Biochemist: The target is a bacterial DUF3606 domain-containing protein: MGSETETTTKVNKYKVERVEKTEAPDGMPEGNWHRYVIGQGSSRIEGLKTGTLKAVTQHAQTVAEDLNSRAGKGNSAYAARKRK

The starting binder is a nanobody, numbered sequentially along its chain: ELQLVESGGGLVQAGGSLTVSCAASGSIFSNYSMGWSRQAPGKERELVAEISRDGGLLYADTVKGRFTISRDNAKNTLYLQMNSLKPEDTAMYYCAAALTPAYRPEGYDYWGQGTQVTVSG

This is the structural model for those sequences.
């Protein structure tokens, strides 16, 4: 029956929002540069990496998964350093 | 233990350029992902840029296209070239390092003391 609670309770998770071809950043060598954006609510992180669209998309997904894993564990060197 | 010391901060006019540097010692520099974060008075520390050990780059949306992070593993030095500076770039700039990619300030394990960048005009 349809009395199940929603499974979309993933508030503040990091998600890959887009990955797109871009020009080499200033001061960087030419290459197959891609820009990716990872969002968490209203916050965004933008990355640049050379590689195929597929490879950079996979990289961005790994970044988001890594960040989500850390947030769920509470293992933060930043918090420890800030307290010290 | 990795130790980080920033330098090169100062006063600069809006529209100007400045390079800050971070000297690393006490460990194998090339094993670290490195980054710059900044903190303005009364604000949270925010990631400015990161360069991972595998060559990936990460920039805050607010500095994309104006700032360039780079590293010289032979000199154990991290750089941040800042162009087209604006008054809102005024902050204490901190060098940071982690063995795994950090992507956010809370992901870094080692921090420098900071160097002040002040943009007037």

What does the site look like?

Structural biologist: It spans target strands, including Arg44 to Lys49, and helical residues such as Val63, Leu67, Arg70 and Tyr78. All structures and binding effects here are computed, not measured. Each round builds on the best design so far, the parent sequence.

Biochemist: True or false: the Y59W, Y108M variant would outperform the starting sequence.

Structural biologist: False, it is predicted to underperform. The ring at CDR2 position 59 grows, and CDR3 position 108 trades its ring for a flexible chain. Neither design docks reliably, so contacts offer no explanation.

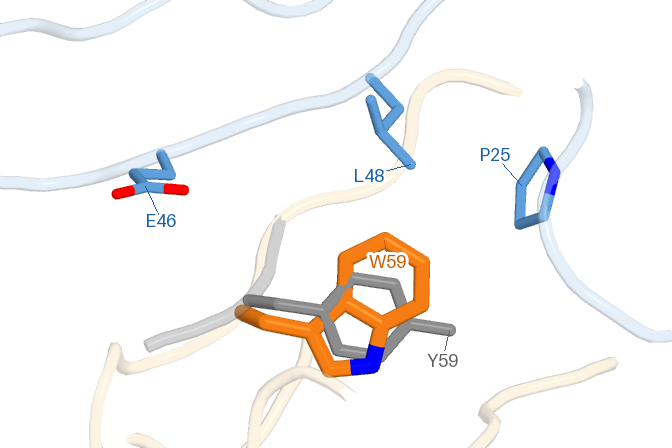
Y59W near target Pro25, Glu46 and Leu48, with the old side chain gray, the new one orange and target residues blue. Dashes in these pictures mark polar contacts in a single prediction; the text goes by what most predictions agree on, which may be fewer bonds.

Biochemist: Is D54Y with E106I better, worse or the same?

Structural biologist: Worse, by prediction. CDR2 and CDR3 each lose a negative charge. That might matter at a site rich in arginine and lysine, but no dependable pose backs this up.

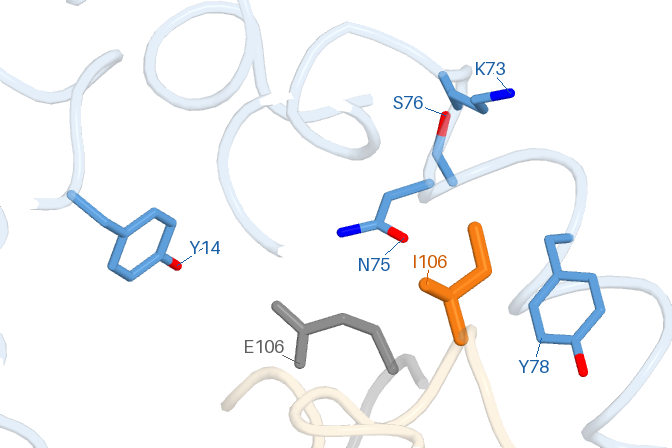
E106I with target Tyr14, Lys73 and Tyr78.

Biochemist: Does R104Y with E106A reduce affinity?

Structural biologist: Yes, predicted affinity decreases. Two oppositely charged CDR3 residues turn neutral, one aromatic and one small. Their partners on the target are uncertain.

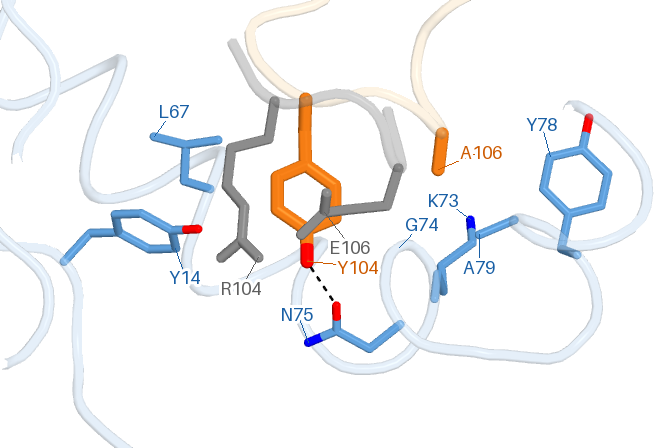
R104Y and E106A with target Tyr14, Leu67 and Tyr78.

Biochemist: What is the expected affinity change for L57M?

Structural biologist: A decrease is expected. Both side chains are hydrophobic, so this CDR2 position may prefer leucine's branched shape, though the docking is too uncertain to show it.

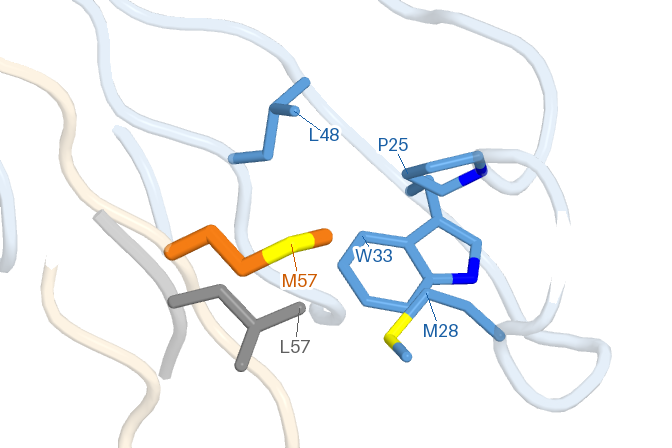
L57M with target Pro25, Trp33 and Leu48.

Biochemist: So if I introduce D109W, does binding go down?

Structural biologist: Yes, computed binding drops. A small CDR3 acid becomes a bulky aromatic, with no trustworthy contacts to explain the loss.

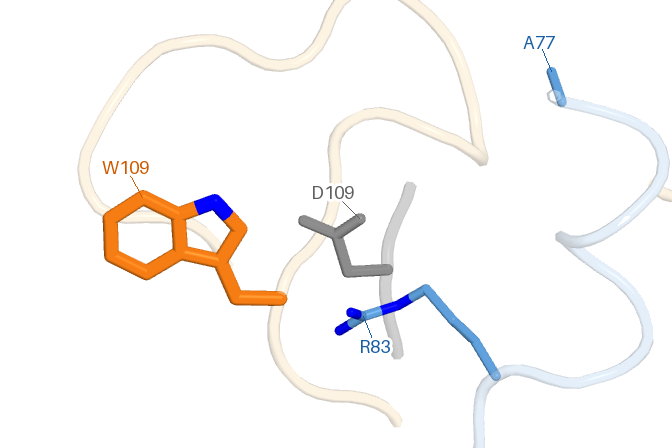
D109W with target Ala77 and Arg83.

Biochemist: Could P101G with R104I give a tighter hold?

Structural biologist: No, the modelled hold stays similar. Freeing the CDR3 backbone and removing a positive charge leaves the pose unsettled, and the parent sequence stays.

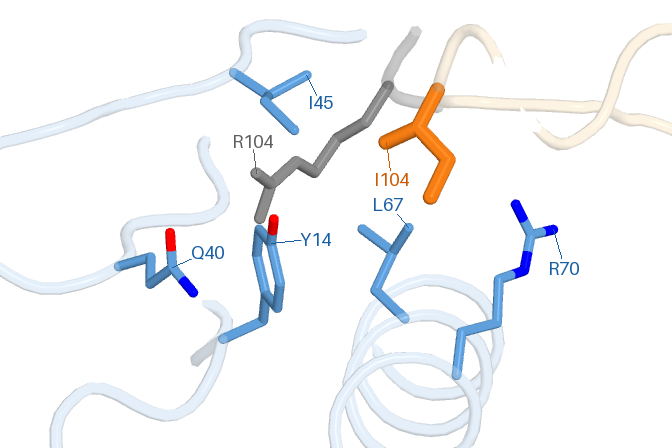
R104I with target Tyr14, Leu67 and Arg70.

Biochemist: True or false: Y59D would outperform the parent sequence.

Structural biologist: False, it is predicted to underperform. Losing the ring or gaining a charge could be responsible. The earlier tryptophan variant also fares worse, though it carries a second substitution.

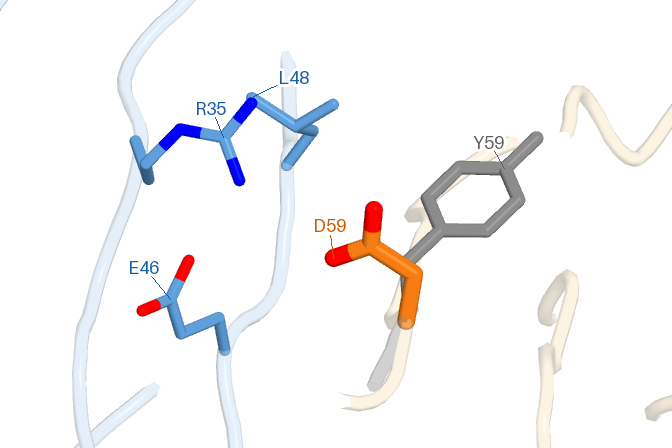
Y59D with target Arg35, Glu46 and Leu48.

Biochemist: Is L58I with E106A better, worse or the same?

Structural biologist: Worse, as modelled. A branch point shifts in a CDR2 side chain while CDR3 loses an acid, and I cannot separate their effects.

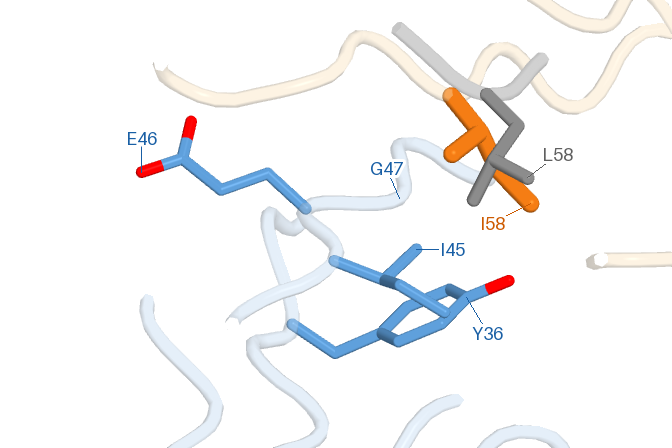
L58I with target Tyr36 and Ile45.

Biochemist: Does G56D with Y103E reduce affinity?

Structural biologist: Yes, computed affinity falls. Acids replace a flexible CDR2 glycine and a CDR3 aromatic. The pose remains unresolved, but simply adding negative charge seems insufficient.

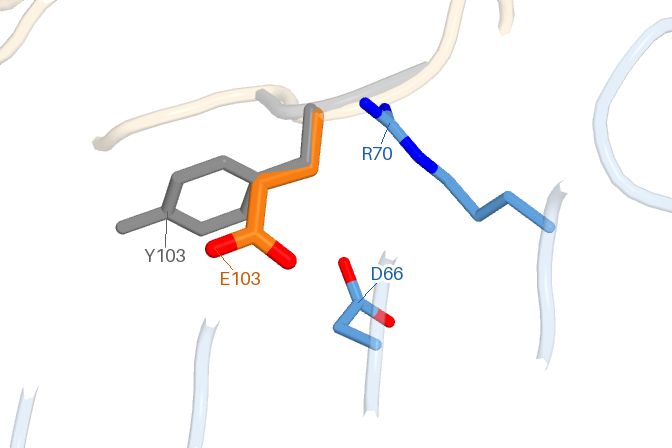
Y103E with target Asp66 and Arg70, the old binder laid onto the new pose.

Biochemist: What change is expected for Y59N with R104V?

Structural biologist: A decrease in predicted affinity. A small amide replaces the ring and a short hydrophobe replaces arginine, again without a reliable pose. The parent sequence is still the starting one.

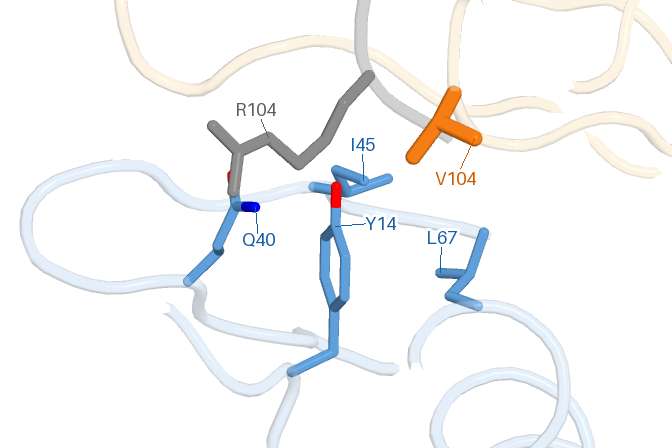
R104V with target Tyr14, Ile45 and Leu67.

Biochemist: If I introduce G56S, does binding go down?

Structural biologist: No, predicted binding rises sharply, and a well-defined pose appears. The binder's Ser56 hydrogen-bonds to target Lys49 and rests against it. Serine adds a small polar group and has less backbone freedom than glycine, either of which could settle CDR2 against the strand. This becomes the parent sequence.

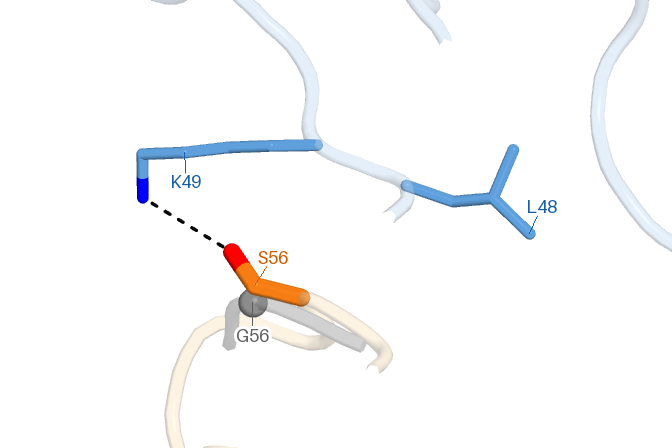
G56S with target Leu48 and Lys49.

Biochemist: Could S33N with R104Q tighten the hold?

Structural biologist: Yes, the modelled hold is tighter. Position 33 in CDR1 makes no lasting target contact as either residue. Binder Arg104 lies against target Arg70, positive beside positive, whereas Gln104 hydrogen-bonds to target Tyr14 and touches Leu67. Binder Tyr103 loses contact with target Asp66. Relieved repulsion is plausible in this pose, although the substitution is not isolated and earlier variants lacking Arg104 bring no gain. Both substitutions carry forward.

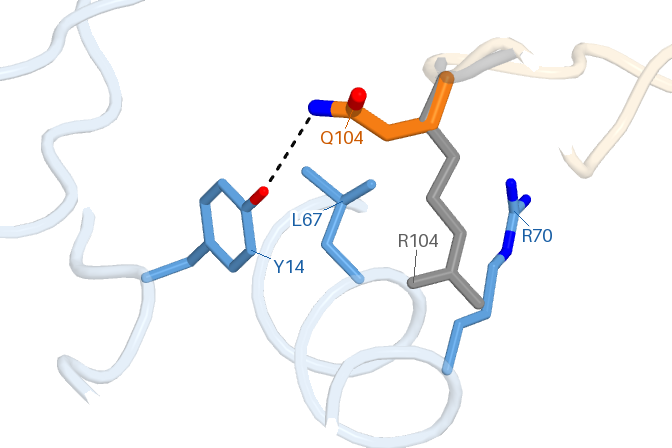
R104Q with target Tyr14, Leu67 and Arg70, the old binder laid onto the new pose.

Biochemist: True or false: Y103F with G107S would outperform the parent sequence.

Structural biologist: False, it is predicted to underperform badly. Phe103 meets target Val63 and Leu67 just as tyrosine does. Ser107 gains a hydrogen bond to target Arg70, which glycine only grazes, while binder Gln104 loses its bond to Tyr14. The loop may need the tyrosine hydroxyl or glycine's flexibility, but the contacts hardly explain so large a loss.

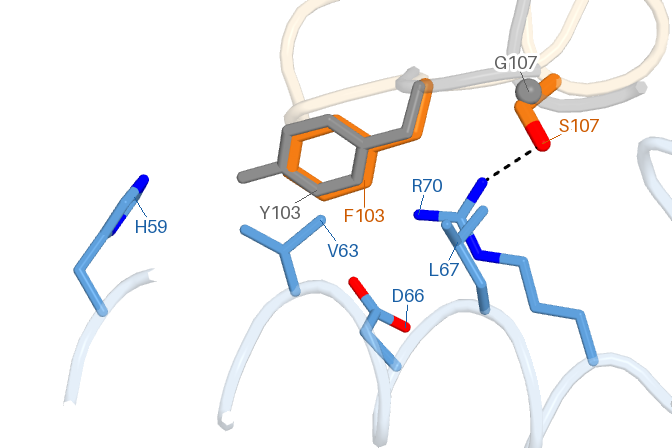
Y103F and G107S with target Val63, Leu67 and Arg70.

Biochemist: Is T100K with E106P better, worse or the same?

Structural biologist: Far better, by prediction, and both join the parent sequence. CDR3 position 100 has no stable target contact before or after. Glu106 lies against target Ser76 and Ala77, while Pro106 sits on target Tyr78. Proline suits aromatic faces and may stiffen the loop, though Lys100 could contribute too. The bond from binder Gln104 to Tyr14 disappears here as well, so it seems dispensable.

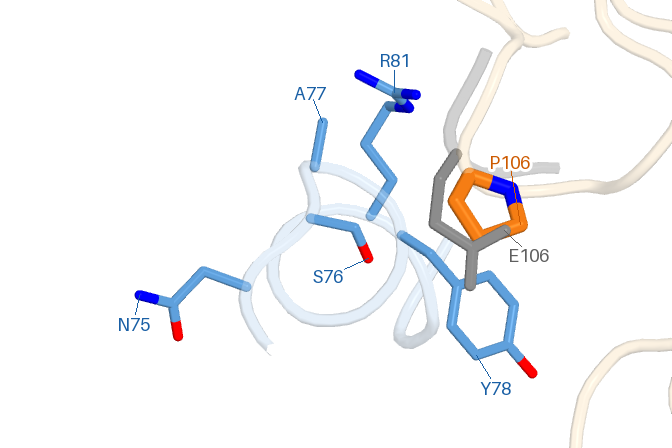
E106P with target Ser76, Ala77 and Tyr78.

Biochemist: Does P106R reduce affinity?

Structural biologist: Yes, predicted affinity falls steeply. Proline's contact with target Tyr78 gives way to arginine lying against target Arg70. Binder Tyr103 regains its contact with Asp66, to no avail. This lone substitution supports proline's value, probably through packing and rigidity, though the added positive charge may also hurt.

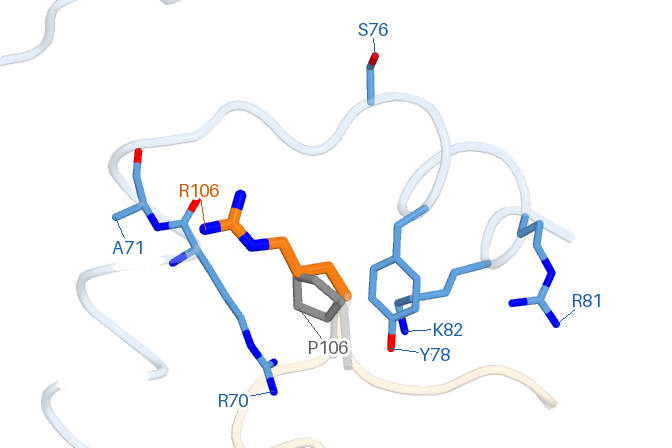
P106R with target Arg70 and Tyr78.

Biochemist: What is the expected affinity change for S56Y with Q104I?

Structural biologist: A large predicted decrease. Tyr56 touches target Lys49 and His59 but lacks serine's hydrogen bond to Lys49. Ile104 keeps glutamine's contact with target Leu67. The lost bond is a likely cause, but either substitution could be responsible.

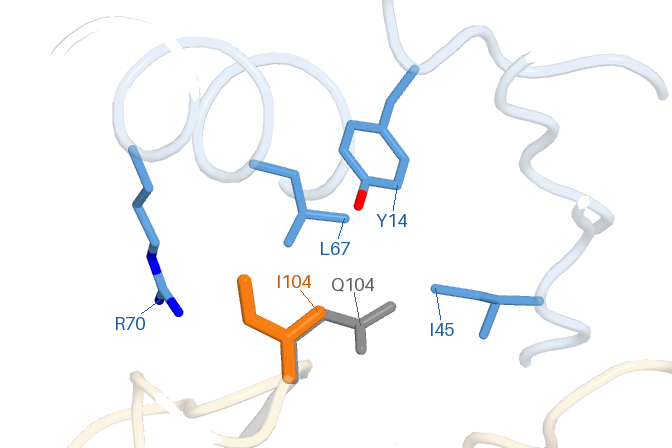
Q104I with target Tyr14, Leu67 and Arg70.

Biochemist: So if I introduce S56P and Y108M, does binding go down?

Structural biologist: Yes, computed binding drops heavily, and the pose becomes unreliable. Proline has neither a hydroxyl nor a backbone NH, and may distort CDR2 where serine bonds to target Lys49. Binder Tyr108 has no persistent target contact in the parent sequence, but might support its own loop.

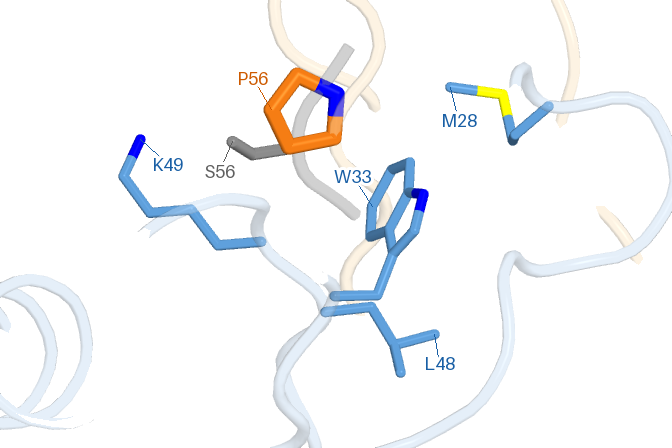
S56P with target Trp33, Leu48 and Lys49, the variant laid onto the earlier design's pose.

Biochemist: Could S56Y with L57T give a tighter hold?

Structural biologist: No, the modelled hold is much looser. Tyr56 contacts target Trp33, Lys49 and Thr50, hydrogen-bonding to Thr50, and binder Leu58 picks up target Gly47. However, Lys49 loses both its bond to position 56 and its salt bridge to binder Asp54. Thr57 keeps the backbone bond to target Leu48 but gives up leucine's packing against Pro25 and Leu48. The new contacts apparently cannot repay those losses.

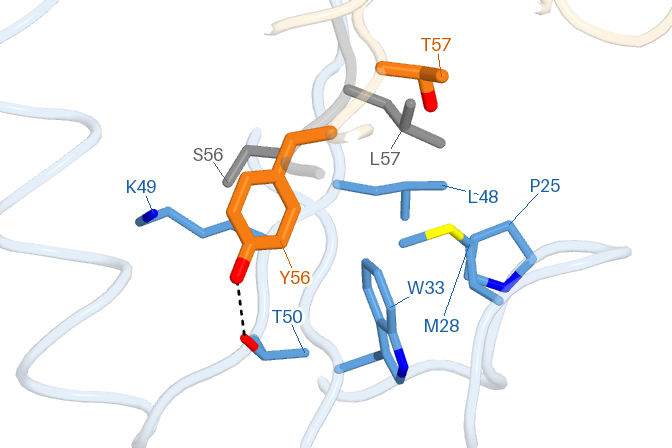
S56Y and L57T with target Pro25, Trp33, Leu48, Lys49 and Thr50.

Biochemist: Which design is best overall?

Structural biologist: The one carrying S33N, G56S, T100K, R104Q and E106P, predicted to bind far better than the start, with a confidently modelled interface: ELQLVESGGGLVQAGGSLTVSCAASGSIFSNYNMGWSRQAPGKERELVAEISRDGSLLYADTVKGRFTISRDNAKNTLYLQMNSLKPEDTAMYYCAAALKPAYQPPGYDYWGQGTQVTVSG

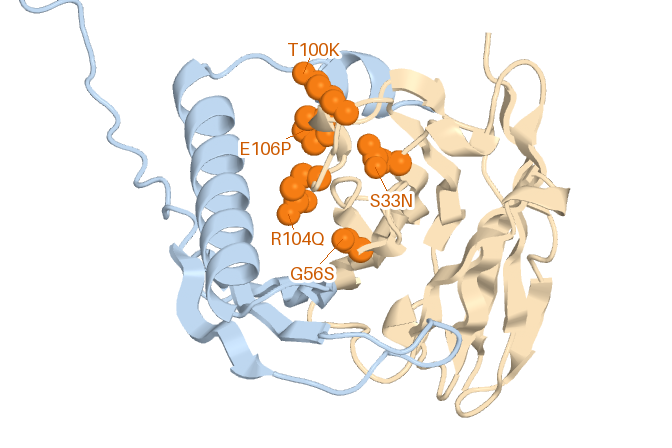
The final complex, target pale blue and binder pale orange, with side chains that differ from the start as orange spheres.

Biochemist: What does this target want from a binder?

Structural biologist: The predictions favor backbone pairing along its strand, with binder Leu57, Tyr59 and Asp61 bonding to target Leu48, Glu46 and Arg44 respectively. Small, polar Ser56 and acidic Asp54 engage target Lys49, and framework Lys64 forms a salt bridge with target Glu46. Binder Leu57, Leu58 and Tyr59 supply hydrophobic packing.

In CDR3, they favor Tyr103 against target Val63 and Leu67, neutral Gln104 beside Leu67, and Pro106 on Tyr78, with the backbone of binder Ala102 bonding to target Arg70. They disfavor methionine at 57, aspartate at 59, arginine at 106 and tryptophan at 109. Paired substitutions also suggest avoiding tyrosine or proline at 56, and a positive charge at 104 facing target Arg70.